Interviewer: The target is the regulatory protein RecX from Enterobacteriaceae: MPAVPQKVMGPARIRQELNQKGISREATEKAMRECDIDWCALARDQATRKYGEPLPTVFSEKVKIQRFLLYRGYLMEDIQDIWRNFAD

The starting nanobody, numbered sequentially along its chain, is: QVQLQESGGGLVQAGGSLRLSCAASGSISDYNFLDWDRQAPGKQRELVATINRGGVAQYADSVKGRFTISRDNAKNTVYLQMNSLKPEDTAVYYCNAVLFREDEGMRTYWGQGTQVTVSS

The two are predicted to dock like this:
Amino acid sequence: MPAVPQKVMGPARIRQELNQKGISREATEKAMRECDIDWCALARDQATRKYGEPLPTVFSEKVKIQRFLLYRGYLMEDIQDIWRNFAD
Amino acid sequence: QVQLQESGGGLVQAGGSLRLSCAASGSISDYNFLDWDRQAPGKQRELVATINRGGVAQYADSVKGRFTISRDNAKNTVYLQMNSLKPEDTAVYYCNAVLFREDEGMRTYWGQGTQVTVSS
């Protein structure tokens, strides 16, 4: 799995890049399962690095951030939670 | 590469309603997002409503509860139902579609706009 300190790609983009490098689908999915990555936390970190803390809540800015993260390969199920405060 | 044509704009009194339509030249189900933006005189364009491929809509606070975005995939048409219109809603309304392209990045396709004027 590629690890870029300033730019961390989401799961969809990583799968695409591994496929382009000739890694089998089976090997890719095994690696993704074994990494146990908190994609929501990474998405939030990428967003805060680019847009600051706290993340803006104005509608147009939220949509801009969502699209930035979607383009980087994060999934909407993780992105939607970057503004939420979860107990677990 | 979709072409988008807005219609349904016009002059309406405050408190009135209008329904904007956006006819697409191709399948709207292929796009990641379908949006309505508006631009009032002397102001920057702002996002008003967006709907994703799964039909989940989001709205600017200024229109929430008054405007409804919807899509009809069979007719390749996006709608904006605007109720309880205010003079502040006066703007050119633009339909747009957003597509993620792996080789070219994120692409946005814009319509030409339709004028909505709300008189007091």

Designer: All structures and binding effects here are computed predictions, not laboratory measurements.

Interviewer: Is the mutant with arginine in place of the binder's Gly105, in CDR3, a gain or a loss for binding?

Designer: A predicted gain, so it becomes the working design. Gly105 only grazes the target's Tyr71, and the arginine finds no steady partner. The new contacts lie elsewhere in the loop: Phe100 packs against the target's Arg67, the Asp103 backbone hydrogen-bonds to Tyr71, and Glu104 forms a salt bridge with the target's Lys7. The benefit may come from repositioning CDR3.

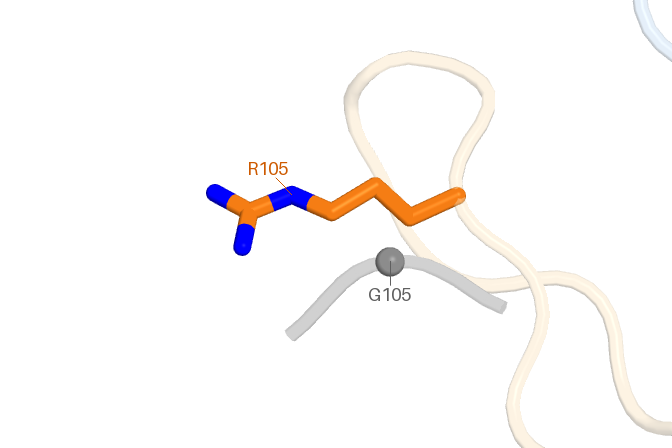
Arginine in place of Gly105, with the old binder laid onto the new pose; close-ups show old side chains gray, new ones orange and target residues blue, though none is near enough here. In every panel, a dashed line is a polar contact in that particular model; a bond that most other predictions lack is treated as absent in the text.

Interviewer: Does binding get better or worse with tyrosine in place of Asp35, in CDR1, and glutamate in place of Val98, in CDR3?

Designer: Far worse in the prediction, with no reliable pose. Asp35 forms a salt bridge with the target's Arg67, which Val98 brushes. Tyrosine removes that negative charge, and a nearby glutamate apparently cannot compensate, though the two effects aren't separable.

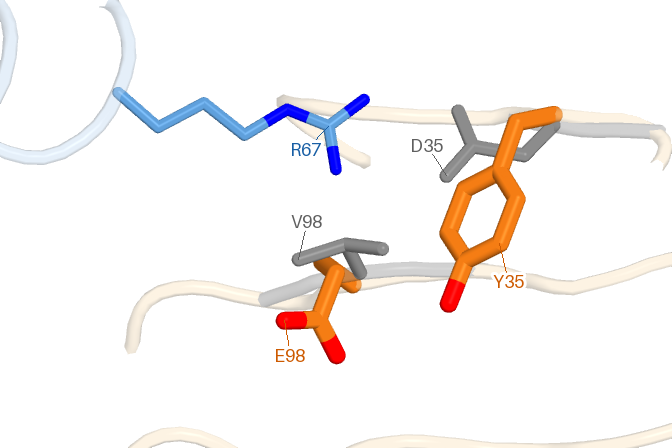
Tyrosine in place of Asp35 and glutamate in place of Val98, laid onto the earlier pose beside the target's Arg67.

Interviewer: Is weaker binding predicted with serine in place of Gln58, in CDR2, and tryptophan in place of Val98?

Designer: Yes, much weaker binding is predicted, and the placement becomes uncertain. Gln58 rests on the target's Phe59 and hydrogen-bonds to its Gln66. Serine may be too short for both jobs, while tryptophan adds bulk near Arg67. Either could contribute.

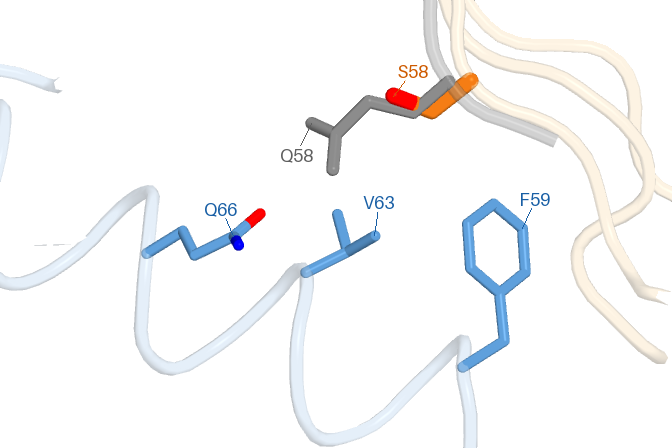
Serine in place of Gln58, with the target's Phe59, Val63 and Gln66.

Interviewer: True or false: leucine in place of Phe100 and phenylalanine in place of Arg101, both in CDR3, are predicted to loosen binding.

Designer: True, the computed binding is looser. In the working design, Phe100 packs against the target's Arg67 and Tyr71, and the Arg101 backbone hydrogen-bonds to Tyr71. Neither replacement keeps a steady contact. Losing the ring or shifting the loop could be responsible.

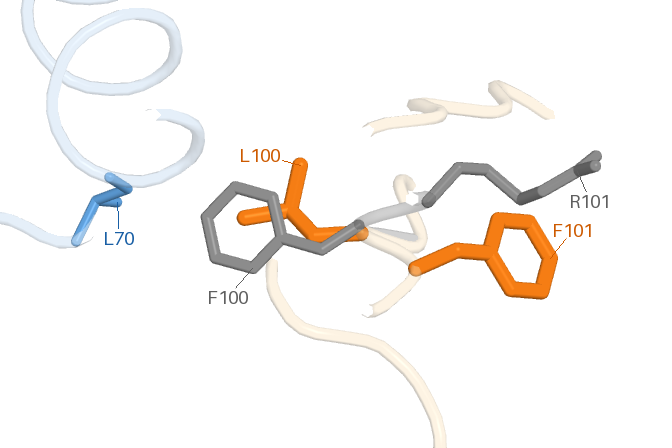
Leucine in place of Phe100 and phenylalanine in place of Arg101, with the old binder laid onto the new pose near the target's Leu70.

Interviewer: How does isoleucine in place of Tyr31, in CDR1, affect the favourability of binding?

Designer: The computed favourability goes down. Neither side chain steadily touches the target. The binder's Thr50 gains packing on the target's Val63, but Asp103 loses its backbone hydrogen bond to the target's Tyr71. That suggests an indirect effect on CDR3.

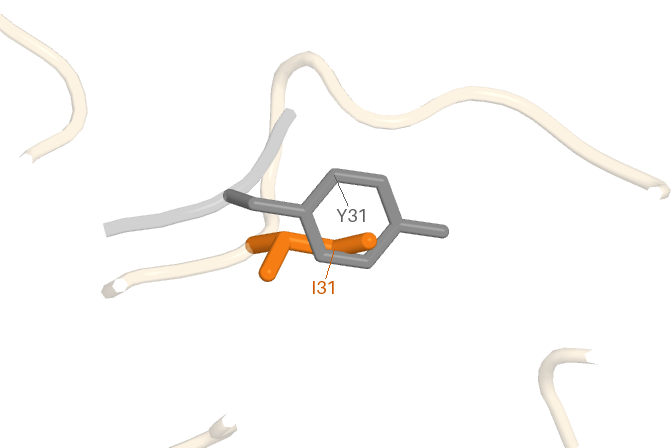
Isoleucine in place of Tyr31, with no target residue close enough to draw.

Interviewer: Is it a worse binder with histidine in place of Phe33, in CDR1, and methionine in place of Phe100?

Designer: Yes, it is modelled as worse. Phe33 covers the target's Arg67 and Leu70, whereas the smaller, more polar histidine keeps only Arg67. Methionine retains Phe100's partners, and the binder's Met106 picks up the target's Lys64. However, Arg101 and Asp103 both lose their backbone bonds to Tyr71. One or both phenylalanines may help seat the loop.

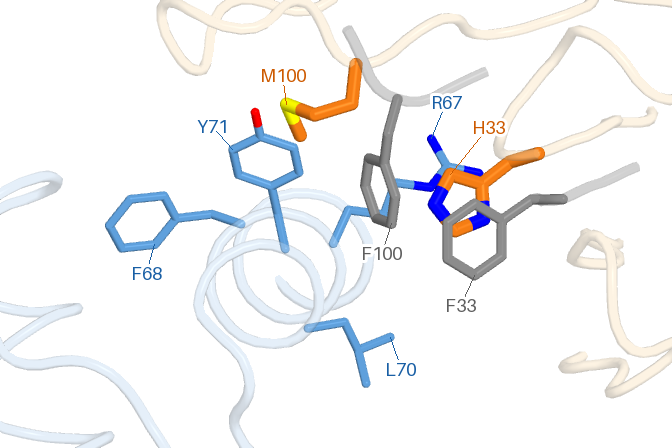
Histidine in place of Phe33 and methionine in place of Phe100, with the target's Arg67, Phe68, Leu70 and Tyr71.

Interviewer: Gain or loss for histidine in place of Phe33 together with isoleucine in place of Val98?

Designer: A large predicted loss, without a dependable pose. Both original residues touch the target's Arg67, Val98 only lightly. Reduced hydrophobic cover and extra crowding are plausible causes, but neither edit is isolated.

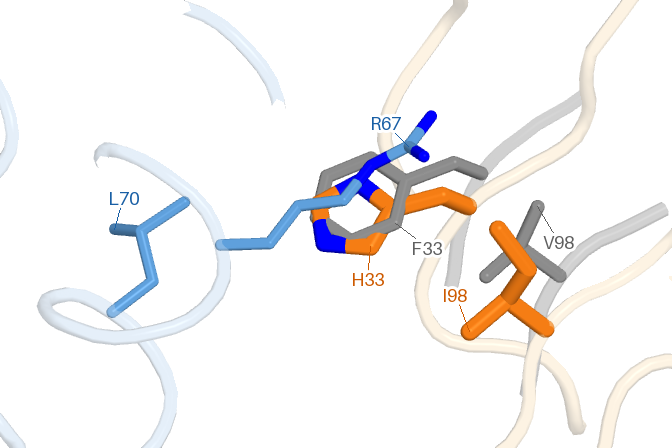
Histidine in place of Phe33 and isoleucine in place of Val98, with the target's Arg67 and Leu70.

Interviewer: Better or worse with lysine in place of Asp35 and methionine in place of Asp103, in CDR3?

Designer: Much worse, most likely; the model cannot place it confidently. Lysine puts a positive charge where aspartate pairs with the target's Arg67, so repulsion is a reasonable inference. Asp103 binds the target's Tyr71 through its backbone, leaving methionine's share unclear.

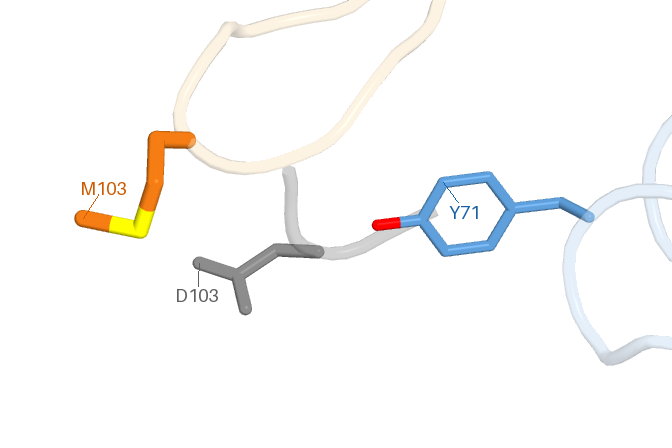
Methionine in place of Asp103, laid onto the earlier pose beside the target's Tyr71.

Interviewer: Is weaker binding expected from tryptophan in place of Asp35 alone?

Designer: Yes, far weaker binding is predicted, with no trustworthy pose. This edit isolates the position. Tryptophan can stack against arginine, but here that seems no substitute for a compact salt bridge to the target's Arg67.

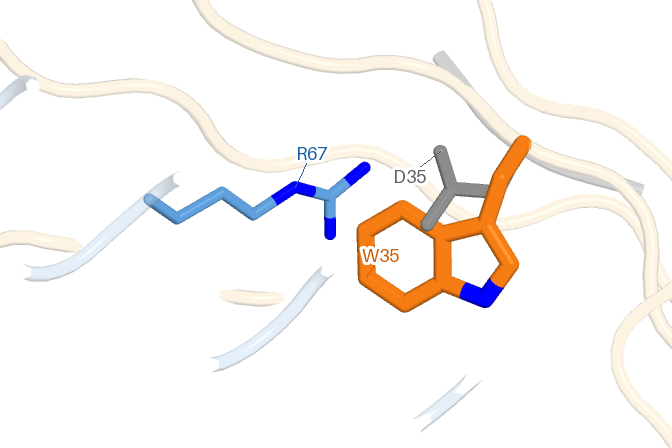
Tryptophan in place of Asp35, laid onto the earlier pose beside the target's Arg67.

Interviewer: True or false: serine in place of Asp30, in CDR1, is predicted to loosen binding.

Designer: False; predicted binding is roughly equal, and the working design stays. Neither residue has a steady target contact, so this negative charge appears dispensable, unlike Asp35's.

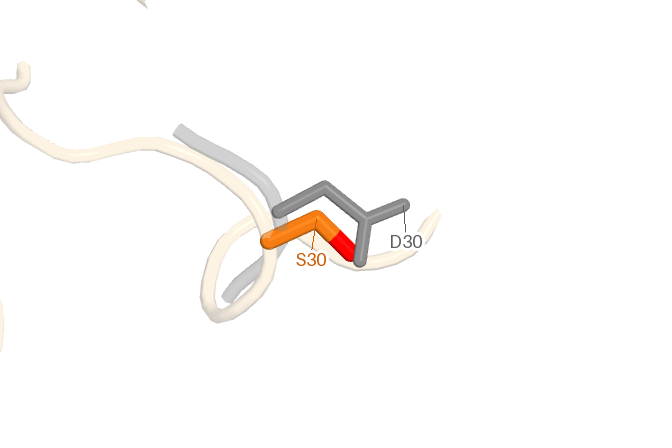
Serine in place of Asp30, with no target residue close enough to draw.

Interviewer: What happens to favourability with asparagine in place of Phe33 and tyrosine in place of Asp103?

Designer: It drops sharply in the prediction, and no convincing pose emerges. Asparagine lacks the ring that lies against the target's Arg67 and Leu70, while tyrosine could disturb the backbone that bonds to its Tyr71. Their effects can't be separated.

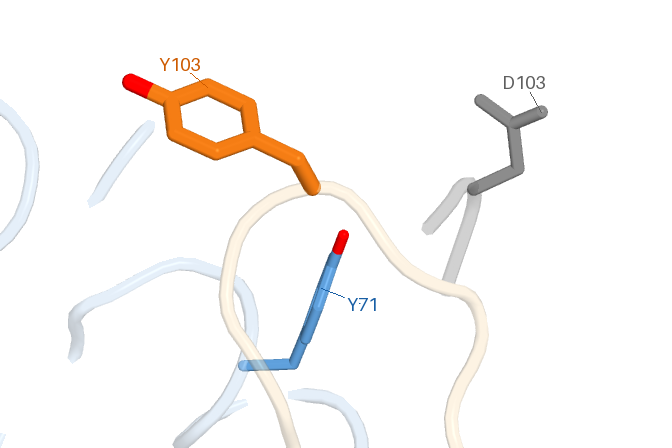
Tyrosine in place of Asp103, laid onto the earlier pose beside the target's Tyr71.

Interviewer: Is it a worse binder with methionine in place of its Tyr59, in CDR2?

Designer: No, it is expected to bind about the same, and the edit isn't kept. Both side chains merely skim the target's Phe59, so the ring probably contributes little.

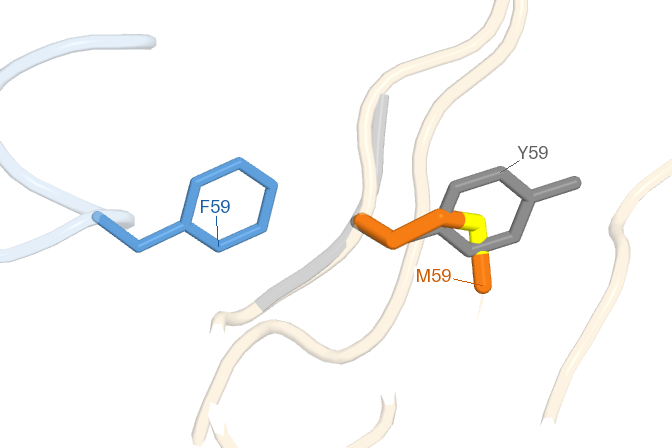
Methionine in place of the binder's Tyr59, with the target's Phe59.

Interviewer: Is tryptophan in place of Val98, by itself, a gain or a loss?

Designer: A predicted loss. Tryptophan packs against the target's Arg67 where valine hardly reaches, so the contacts don't explain the decline. It is milder than when serine also replaces Gln58, suggesting that the glutamine matters too.

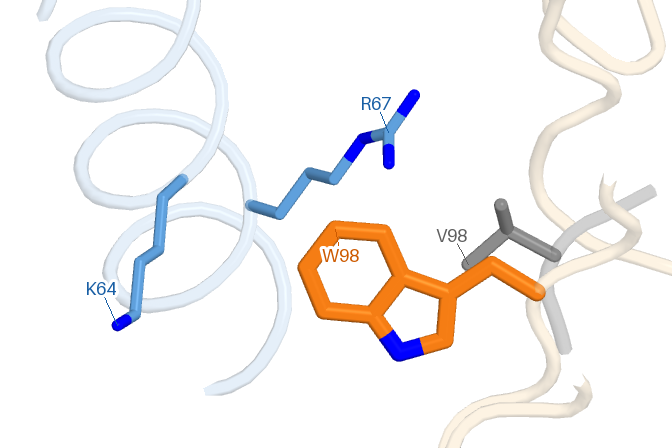
Tryptophan in place of Val98, with the target's Lys64 and Arg67.

Interviewer: Does binding get better or worse with glycine in place of Arg105 and isoleucine in place of Met106, both in CDR3?

Designer: Better, as modelled, and this mutant becomes the working design. Arg105 has no steady contact, but the restored glycine hydrogen-bonds through its backbone to the target's Tyr71. Met106 packs on Arg67, whereas isoleucine reaches both Arg67 and Tyr71. The branched side chain may fit there more snugly, with glycine letting the backbone approach. The predicted gain comes even though the binder's Glu104 loses its packing on Tyr71 and its salt bridges to the target's Lys7 and Arg72.

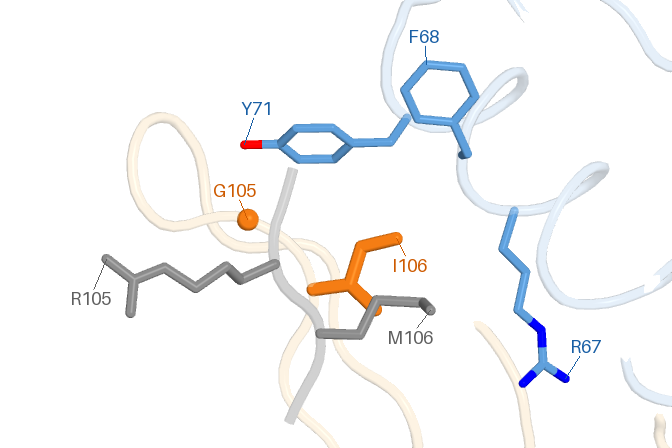
Glycine in place of Arg105 and isoleucine in place of Met106, with the target's Arg67, Phe68 and Tyr71.

Interviewer: Is weaker binding predicted with threonine in place of Asp35?

Designer: Yes, far weaker binding is predicted, with no well-defined pose. Threonine is small and polar but cannot form the salt bridge to the target's Arg67. Bulk therefore can't be the whole explanation at this position: every replacement tried removes the negative charge.

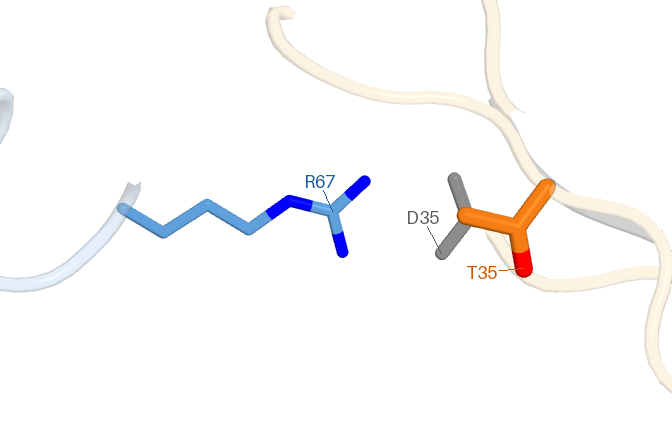
Threonine in place of Asp35, laid onto the earlier pose beside the target's Arg67.

Interviewer: True or false: arginine in place of Phe100 is expected to loosen binding.

Designer: True, and severely in the prediction, which gives no secure placement. Phe100 now packs against the target's Arg67, Leu70 and Tyr71. Arginine probably suits that surface poorly, trading a hydrophobic ring for a positive charge near Arg67.

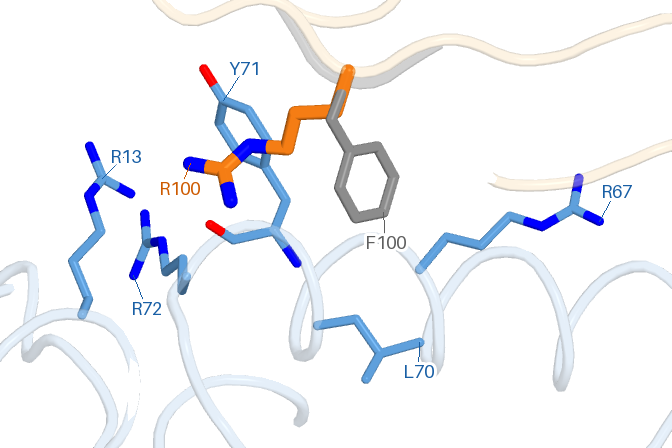
Arginine in place of Phe100, laid onto the earlier pose with the target's Arg13, Arg67, Leu70, Tyr71 and Arg72.

Interviewer: Which design comes out best overall?

Designer: The one whose only net edit is isoleucine in place of Met106: QVQLQESGGGLVQAGGSLRLSCAASGSISDYNFLDWDRQAPGKQRELVATINRGGVAQYADSVKGRFTISRDNAKNTVYLQMNSLKPEDTAVYYCNAVLFREDEGIRTYWGQGTQVTVSS

It is predicted to bind far better than the start, with moderate confidence in the interface. Because Gly105 is restored, that difference belongs to the isoleucine.

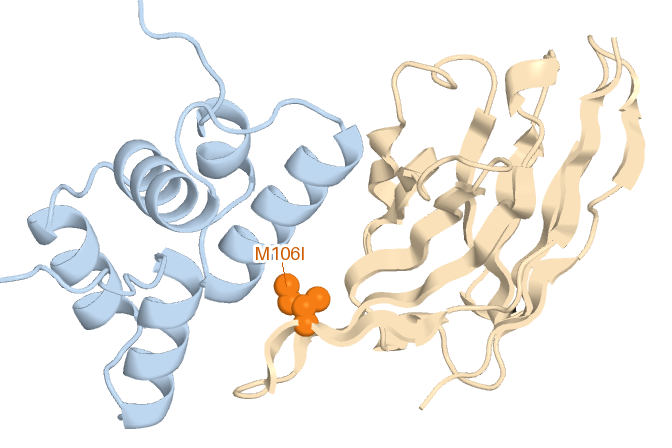
The final complex, target pale blue and binder pale orange, with the side chain that differs from the start as orange spheres.

Interviewer: What does this target want from a binder?

Designer: The predictions favour a binder built around the target's helical Arg67 and Tyr71. Arg67 takes a salt bridge from Asp35 and a hydrogen bond from Thr50, with hydrophobic packing from Phe33, Phe100 and Ile106. Both phenylalanines also cover the target's Leu70. Tyr71 packs against Phe100 and Ile106 and hydrogen-bonds to the backbone of the binder's Arg101, Asp103 and Gly105. The target's Phe59 is covered by the binder's framework Leu47 and Ala60 and by Gln58, which also bonds to the target's Gln66.

In the binder, the predictions favour keeping the negative charge at 35, phenylalanines at 33 and 100, glutamine at 58, a small valine at 98 and a branched hydrophobic side chain at 106, though the evidence for 33 and 58 comes from paired edits. They disfavour positive charge facing Arg67, extra bulk at 98 and replacing Tyr31 with isoleucine, while positions 30 and 59 tolerate the swaps tried.